A nanobody against the helical face of Cas2

The surface this nanobody covers is helical and rich in positive charge, with lysines and an arginine set among aromatic rings and small side chains. It belongs to the CRISPR-associated endoribonuclease Cas2 from an unclassified member of the Bacteroidota. All structures and binding effects described here are computed, and only experiments could confirm them.

The target sequence: MNNVIIVTYDISNNKTRTHFSKFLEKYGVRVQFSVYEIQNSKRILDIVQNAIQAKFKKRFESGDSVYLFKANHNDTIRYGSAALIDKDLIIL

The starting nanobody: EVKLVESGGGLVQPGGSLRLSCAASGSVSIFDEMGWYRQTPGKQRDLVADIFDDGDPNYGDSVKGRFTISRDNTKNTVYLQMNSLKPEDTAVYYCYGDDDVVELYWGQGTQVTVSS

Structure prediction before any mutation:
């Protein structure tokens, strides 16, 4: 199954948010502002969760949050610029 | 093999200053994060300060304004300037580094004693 992890976050501090996004870029692709898709592999998921616990959580402000959702890549419905990564879409 | 070596600990009077250094030796890439924890006997390690490879620092509340963390990426070394030291700062100070391999590396610790 092509299950993926969707990481979404709301982090107020600009520097903390920038560091977190740069970290996620090592392990996945940005699909929207503050939304990343990473592989659902135990190794990668452990890396991401450990980094959140050890490096990023200590810098969060009140109201900051991170969610990790399981999603099926093939079941994802895409509109707008999300559909532009689909090779079947032709723009003239 | 990676080793972290702390230096600069010692005995100092209240209000004094010390500068800790921690150098990584061995074959390492630049650590994403380096920093300092401290521990008194029987307690968990407390965060003192940490710093990302771009120089972005973070401080524990009890040291903010008194301690300054910095790093030199060309030497893979982190520094902790400790000013206005208090008896409550007495602890073993541990250097740590976090690289892209998900491993935390710890030094052996250096004793800092602030005694009137």
């Amino acid at each position: 199954m092509n299950n993926v992890i969707i990481v979404t976050y709301d982090i107020s501090n600009n520097k903390t948010r920038t560091h977190f996004s740069k970290f996620l870029e090592k392990y996945g692709v940005r699909v929207q502002f503050s939304v990343y898709e990473i592989q659902n592999s135990k190794r990668i998921l452990d890396i991401v969760q450990n980094a959140i616990q050890a490096k990023f959580k200590k810098r969060f402000e009140s109201g900051d949050s991170v969610y990790l959702f399981k999603a099926n890549h093939n079941d994802t419905i895409r509109y707008g610029s999300a559909a532009l990564i689909d090779k079947d879409l032709i723009i003239l | 093999e990676v080793k972290l070596v702390e230096s600069g600990g010692g005995l100092v009077q209240p209000g004094g200053s010390l500068r800790l250094s921690c150098a990584a030796s061995g074959s390492v890439s630049i650590f994403d994060e380096m920093g300092w924890y401290r521990q008194t006997p029987g307690k968990q390690r407390d965060l003192v300060a940490d710093i990302f490879d771009d120089g972005d620092p973070n401080y524990g509340d009890s040291v903010k304004g008194r301690f300054t963390i910095s790093r030199d990426n060309t030497k893979n070394t982190v520094y902790l300037q400790m000013n206005s030291l208090k008896p409550e700062d007495t602890a073993v100070y541990y250097c740590y580094g976090d690289d892209d391999v998900v491993e935390l590396y710890w030094g052996q610790g250096t004793q800092v004693t602030v005694s009137s």

Residues are numbered sequentially along each chain, without an antibody numbering scheme. At the start, the binder's CDR2 loop lies against target His19, Phe56 and Arg59, CDR1 meets target Lys55 and Lys58, and CDR3 reaches target Lys26 and Ile47. Every mutation is in the binder, and each mutant is compared with its parent, the best design so far.

What happens with tyrosine in place of Asp100? Computed binding goes down, and the parent stays. This CDR3 aspartate forms a salt bridge with target Lys26, whereas the mutant cannot be placed reliably on the target. A bulky ring may fit poorly here, but there are no dependable new contacts to show it.

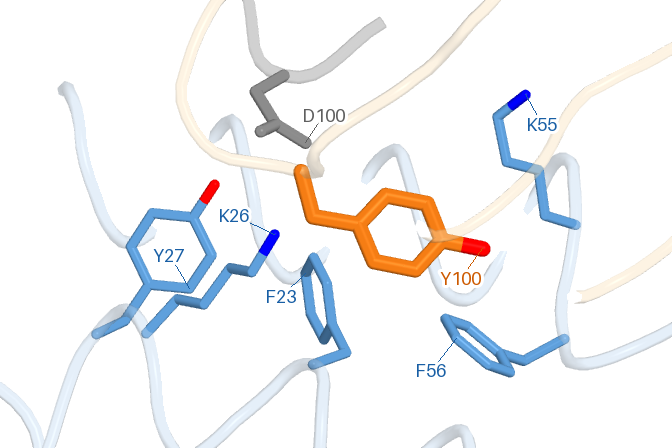
Tyrosine (orange) in place of Asp100 (gray), with target residues including Lys26 and Tyr27 in blue. The close-ups each come from a single predicted structure, whose polar contacts are dashed; only those that persist from model to model count as bonds in the text.

What about phenylalanine in place of Ser29 together with valine in place of Asp98? The pair is predicted to improve binding, and both mutations are carried forward. Position 29 in CDR1 has no lasting contact with the target before or after. In CDR3, valine rests against target Lys55 as the aspartate did, perhaps suiting the lysine's hydrocarbon stem. Binder Val102 also shifts from target Ile47 to Asn50 and Ala51, and binder Asp100 loses its salt bridge. Neither mutation is tested alone, so the credit cannot be assigned.

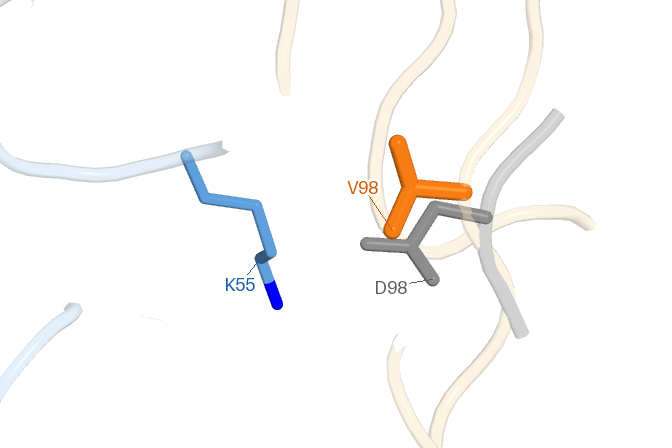
Valine in place of Asp98, beside target Lys55.

How does glutamate fare in place of Asn58? It is predicted to impair binding severely and is dropped. The CDR2 asparagine lies against target Arg59, while the mutant has no trustworthy bound structure. An acid near an arginine looks attractive, but side-chain length and shape may matter more here than charge.

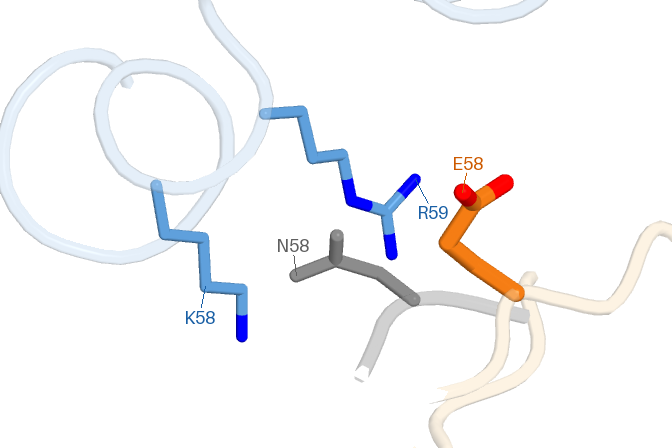
Glutamate in place of Asn58, with target Lys58 and Arg59.

What does tryptophan do in place of Phe52? Computed binding hardly moves, so phenylalanine stays. The larger CDR2 ring keeps the contacts with target His19, Phe56 and Arg59 and also reaches Thr16. Either aromatic face seems able to serve these flat target side chains.

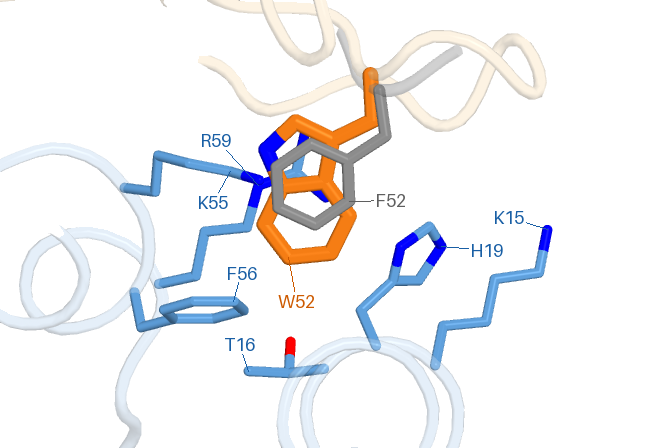
Tryptophan in place of Phe52, among target Thr16, His19, Phe56 and Arg59.

And glutamine in place of Asp100? Predicted binding is about the same, and the parent is kept. In this parent the aspartate makes a backbone hydrogen bond with target Tyr27, while glutamine only grazes target Lys26 and Tyr27. The negative charge appears dispensable, which suggests that tyrosine's trouble lies in its ring.

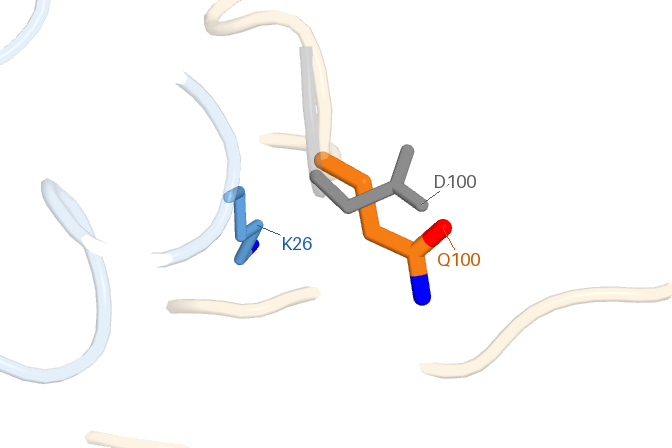
Glutamine in place of Asp100, near target Lys26.

What comes of glutamine in place of Ile51 plus arginine in place of Phe52? Computed binding falls sharply, and neither is kept. In the parent's CDR2, Ile51 only brushes target Arg59, while Phe52 sits against target His19, Phe56 and Arg59. The mutant finds no convincing position. Arginine could be repelled by this basic patch, and glutamine could disturb the loop's support, but their effects cannot be separated.

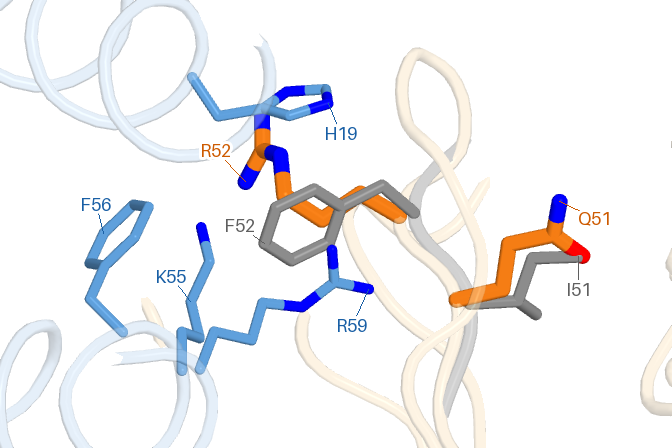
Glutamine in place of Ile51 and arginine in place of Phe52, overlaid on the parent's pose with target His19, Phe56 and Arg59.

Does phenylalanine in place of Asp32, with glycine in place of Asn58, change anything? This mutant is predicted to impair binding greatly and is set aside. The parent's Asp32, in CDR1, forms salt bridges with target Lys26 and Lys55, and its Asn58 touches target Arg59. With both replaced, the bound arrangement is uncertain. Lost charge pairing, a looser CDR2 or both could be responsible.

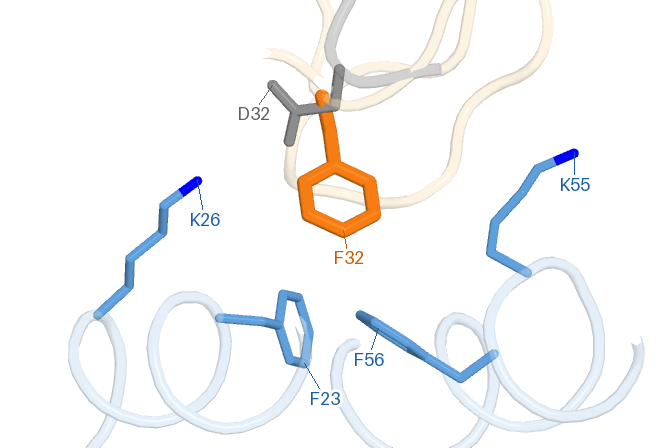
Phenylalanine in place of Asp32, with target Phe23, Lys26, Lys55 and Phe56.

What is the effect of valine in place of Phe52? Computed binding drops steeply, so the parent stands. No reliable complex emerges. Valine is hydrophobic but short and branched, and probably cannot span target His19, Phe56 and Arg59 as a ring does.

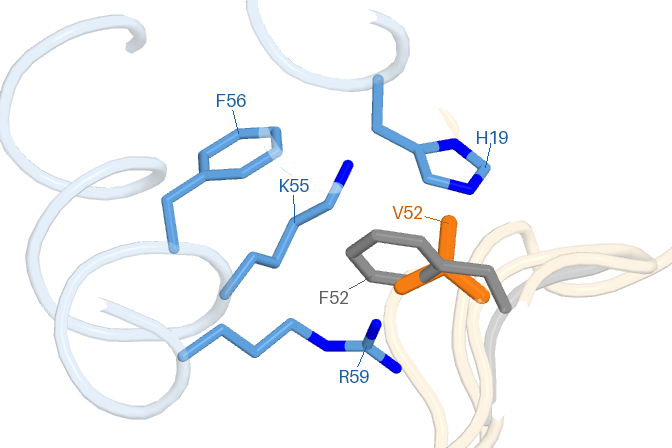
Valine in place of Phe52, overlaid on the parent's pose with target His19, Phe56 and Arg59.

And aspartate in place of Phe52? A large loss of binding is predicted, again without a dependable placement, and the mutation is discarded. Aspartate could in principle pair with target Arg59, but charge seems no substitute for the ring's broad contact. Of the residues tried here, only the aromatic ones sustain computed binding.

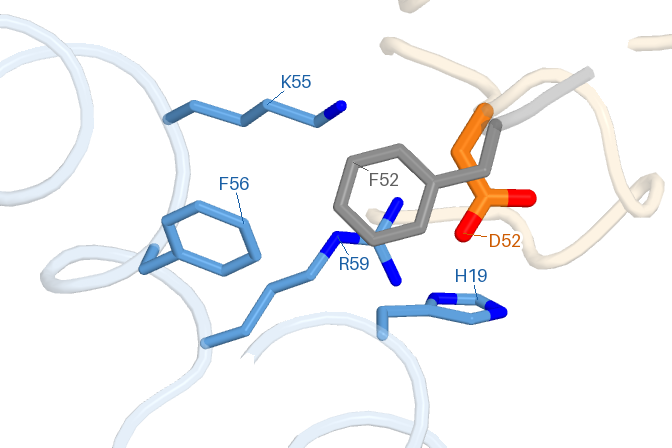
Aspartate in place of Phe52, with target His19, Lys55, Phe56 and Arg59.

What follows from isoleucine in place of Glu33 and glycine in place of Asp56? Computed binding stays roughly level, and the pair is not adopted. In CDR1, isoleucine keeps the contact with target Lys55 but loses the salt bridge to Lys58. In CDR2, glycine keeps the backbone hydrogen bond to target Arg59 but gives up the salt bridge to it, the hydrogen bond to His19 and the contact with Lys15.

Elsewhere, binder Phe52 and Asp54 gain contacts around target Lys15, while binder Asp32, Asp50 and Asp100 lose some of theirs. Gains and losses may offset each other, so neither mutation is shown to be neutral alone.

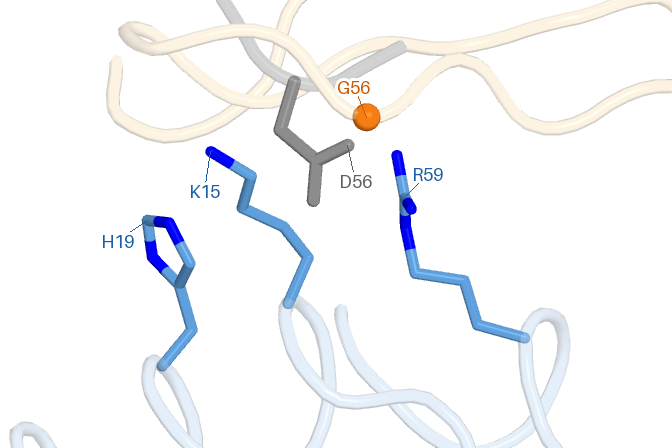
Glycine in place of Asp56, with target Lys15, His19 and Arg59.

How does tyrosine do in place of Asp56? It is predicted to impair binding heavily, and aspartate stays. Tyrosine lies against target Lys15 and Arg59 and hydrogen bonds to Asn13, but the bond to His19 is gone, as are the salt bridge and backbone bond to Arg59. Since the glycine mutant retains that backbone bond, the ring may do its harm by preventing a close approach of the loop.

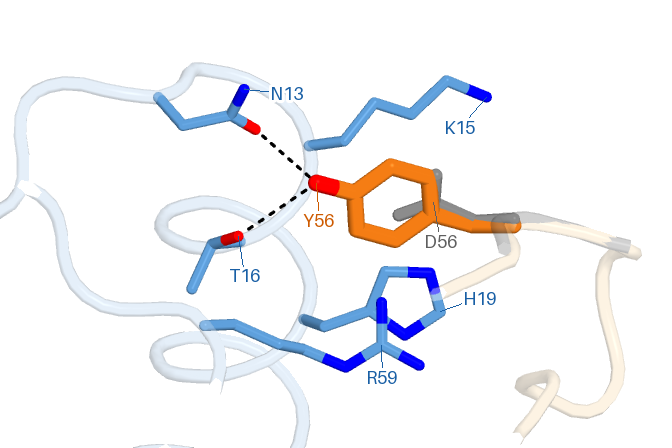
Tyrosine in place of Asp56, among target Asn13, Lys15, His19 and Arg59.

What about phenylalanine in place of Val102? Computed binding goes down, leaving the parent unchanged. This CDR3 valine touches target Asn50 and Ala51, and the ring also reaches Phe23, Ile47 and Lys55. Although binder Phe52 gains contact with target Lys55, binder Val98 loses it, and the salt bridges from binder Asp32 to target Lys26 and binder Asp50 to target Lys58 disappear. The added bulk seems to unsettle the wider interface.

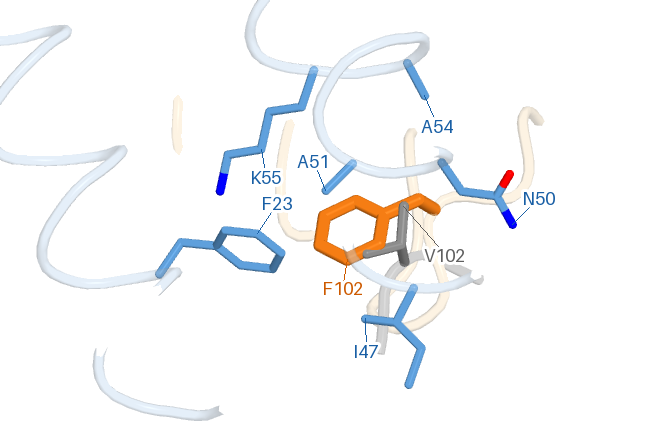
Phenylalanine in place of Val102, with target Phe23, Ile47, Asn50, Ala51 and Lys55.

What happens with glutamine in place of Asn58? Predicted binding declines sharply, and asparagine is retained. Glutamine still touches target Arg59, but binder Leu47 and Asp50 no longer nestle against target Lys58. The longer amide may nudge its neighbours, though the contacts hardly explain so large a loss.

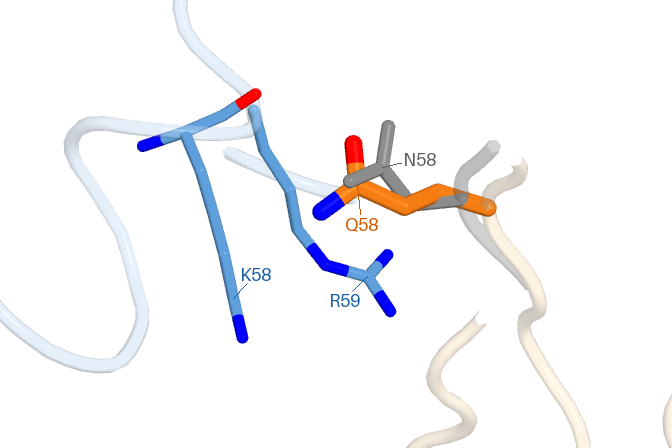
Glutamine in place of Asn58, beside target Lys58 and Arg59.

How do threonine in place of Asn58 and phenylalanine in place of Val101 fare together? They are predicted to impair binding severely, and both are dropped. The parent's Asn58 meets target Arg59, and its CDR3 Val101 only skims target Tyr27 and Ile47. The mutant's placement is unresolved. The other results at position 58 cast suspicion on threonine, but the new ring may contribute.

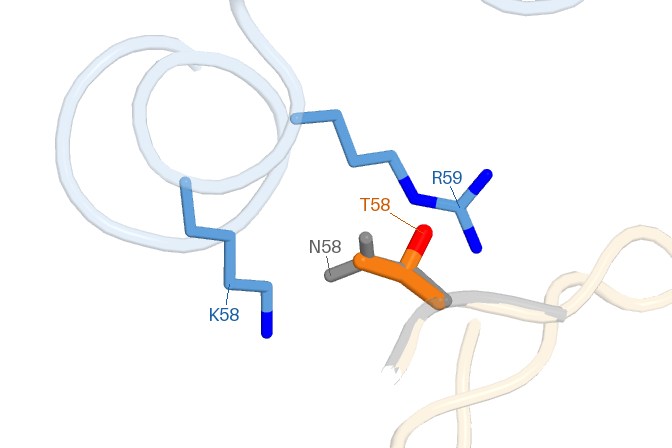
Threonine in place of Asn58, overlaid on the parent's pose with target Lys58 and Arg59.

What does alanine do in place of Val102? Computed binding goes up, and this mutant becomes the parent. Alanine keeps the contacts with target Asn50 and Ala51. Binder Phe52 now meets target Lys55 and binder Val98 meets target Ala54, although binder Asp54 loses its hydrogen bond to target His19. Taken with the phenylalanine result, this suggests that a small side chain lets CDR3 settle against the helix.

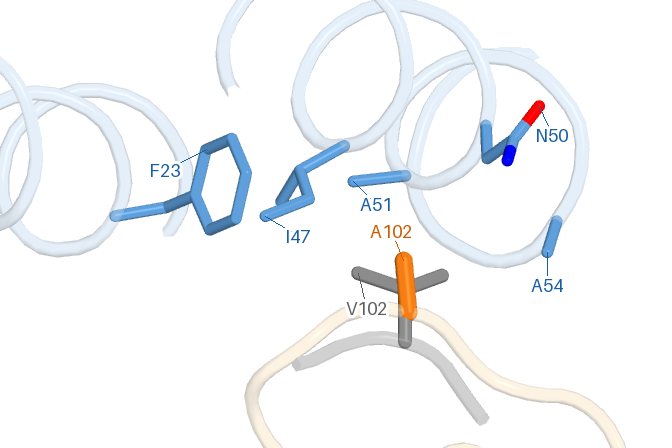
Alanine in place of Val102, with target Asn50, Ala51 and Ala54.

And leucine in place of Glu33? It is predicted to improve binding and is kept. Leucine lies against target Lys55, as glutamate did, but cannot form the salt bridge to Lys58. No new contact explains the gain. A nonpolar side chain may suit the lysine's stem and cost less to remove from water. Isoleucine brings no evident gain here, but it differs in shape and is only tried alongside another mutation.

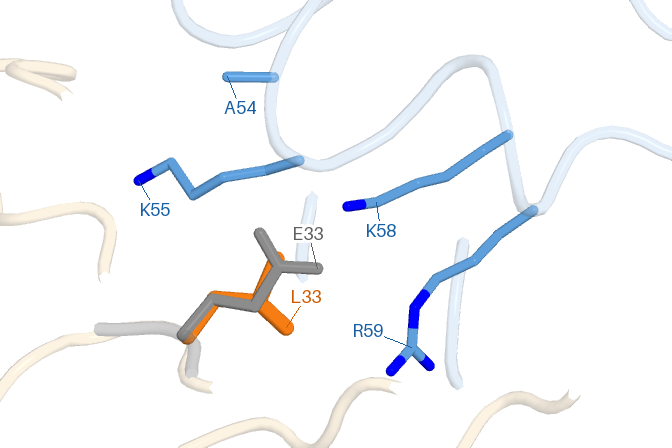
Leucine in place of Glu33, with target Ala54, Lys55, Lys58 and Arg59.

Which design comes out best overall? It has phenylalanine in place of Ser29, leucine in place of Glu33, valine in place of Asp98 and alanine in place of Val102. Its computed binding is far better than that of the starting nanobody, with moderate confidence in the modelled interface.

Its sequence: EVKLVESGGGLVQPGGSLRLSCAASGSVFIFDLMGWYRQTPGKQRDLVADIFDDGDPNYGDSVKGRFTISRDNTKNTVYLQMNSLKPEDTAVYYCYGVDDVAELYWGQGTQVTVSS

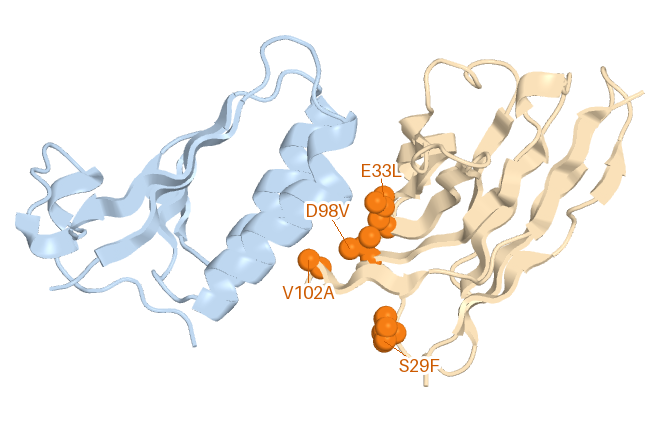
The whole final complex, with the target pale blue, the binder pale orange and side chains that differ from the start as orange spheres.

What does this target want from a binder? The predictions favor an aromatic ring at binder position 52, against target His19, Lys55, Phe56 and Arg59, and asparagine at binder position 58. Around them, the favored design pairs acids with target bases: binder Asp32 with Lys26 and Lys55, binder Asp50 with Lys58 and Arg59, and binder Asp56 with Arg59, to which it also makes a backbone hydrogen bond. Binder Leu47 and Tyr96 help hold target Lys58.

The predictions also favor leucine at binder position 33 and a small residue at 102. Valine at 98 fits this nonpolar pattern, though its gain comes only as part of a pair. They argue against removing the ring at 52, replacing Asn58, or putting bulky rings at 56, 100 or 102, and they give no support to adding acids simply because the target is basic.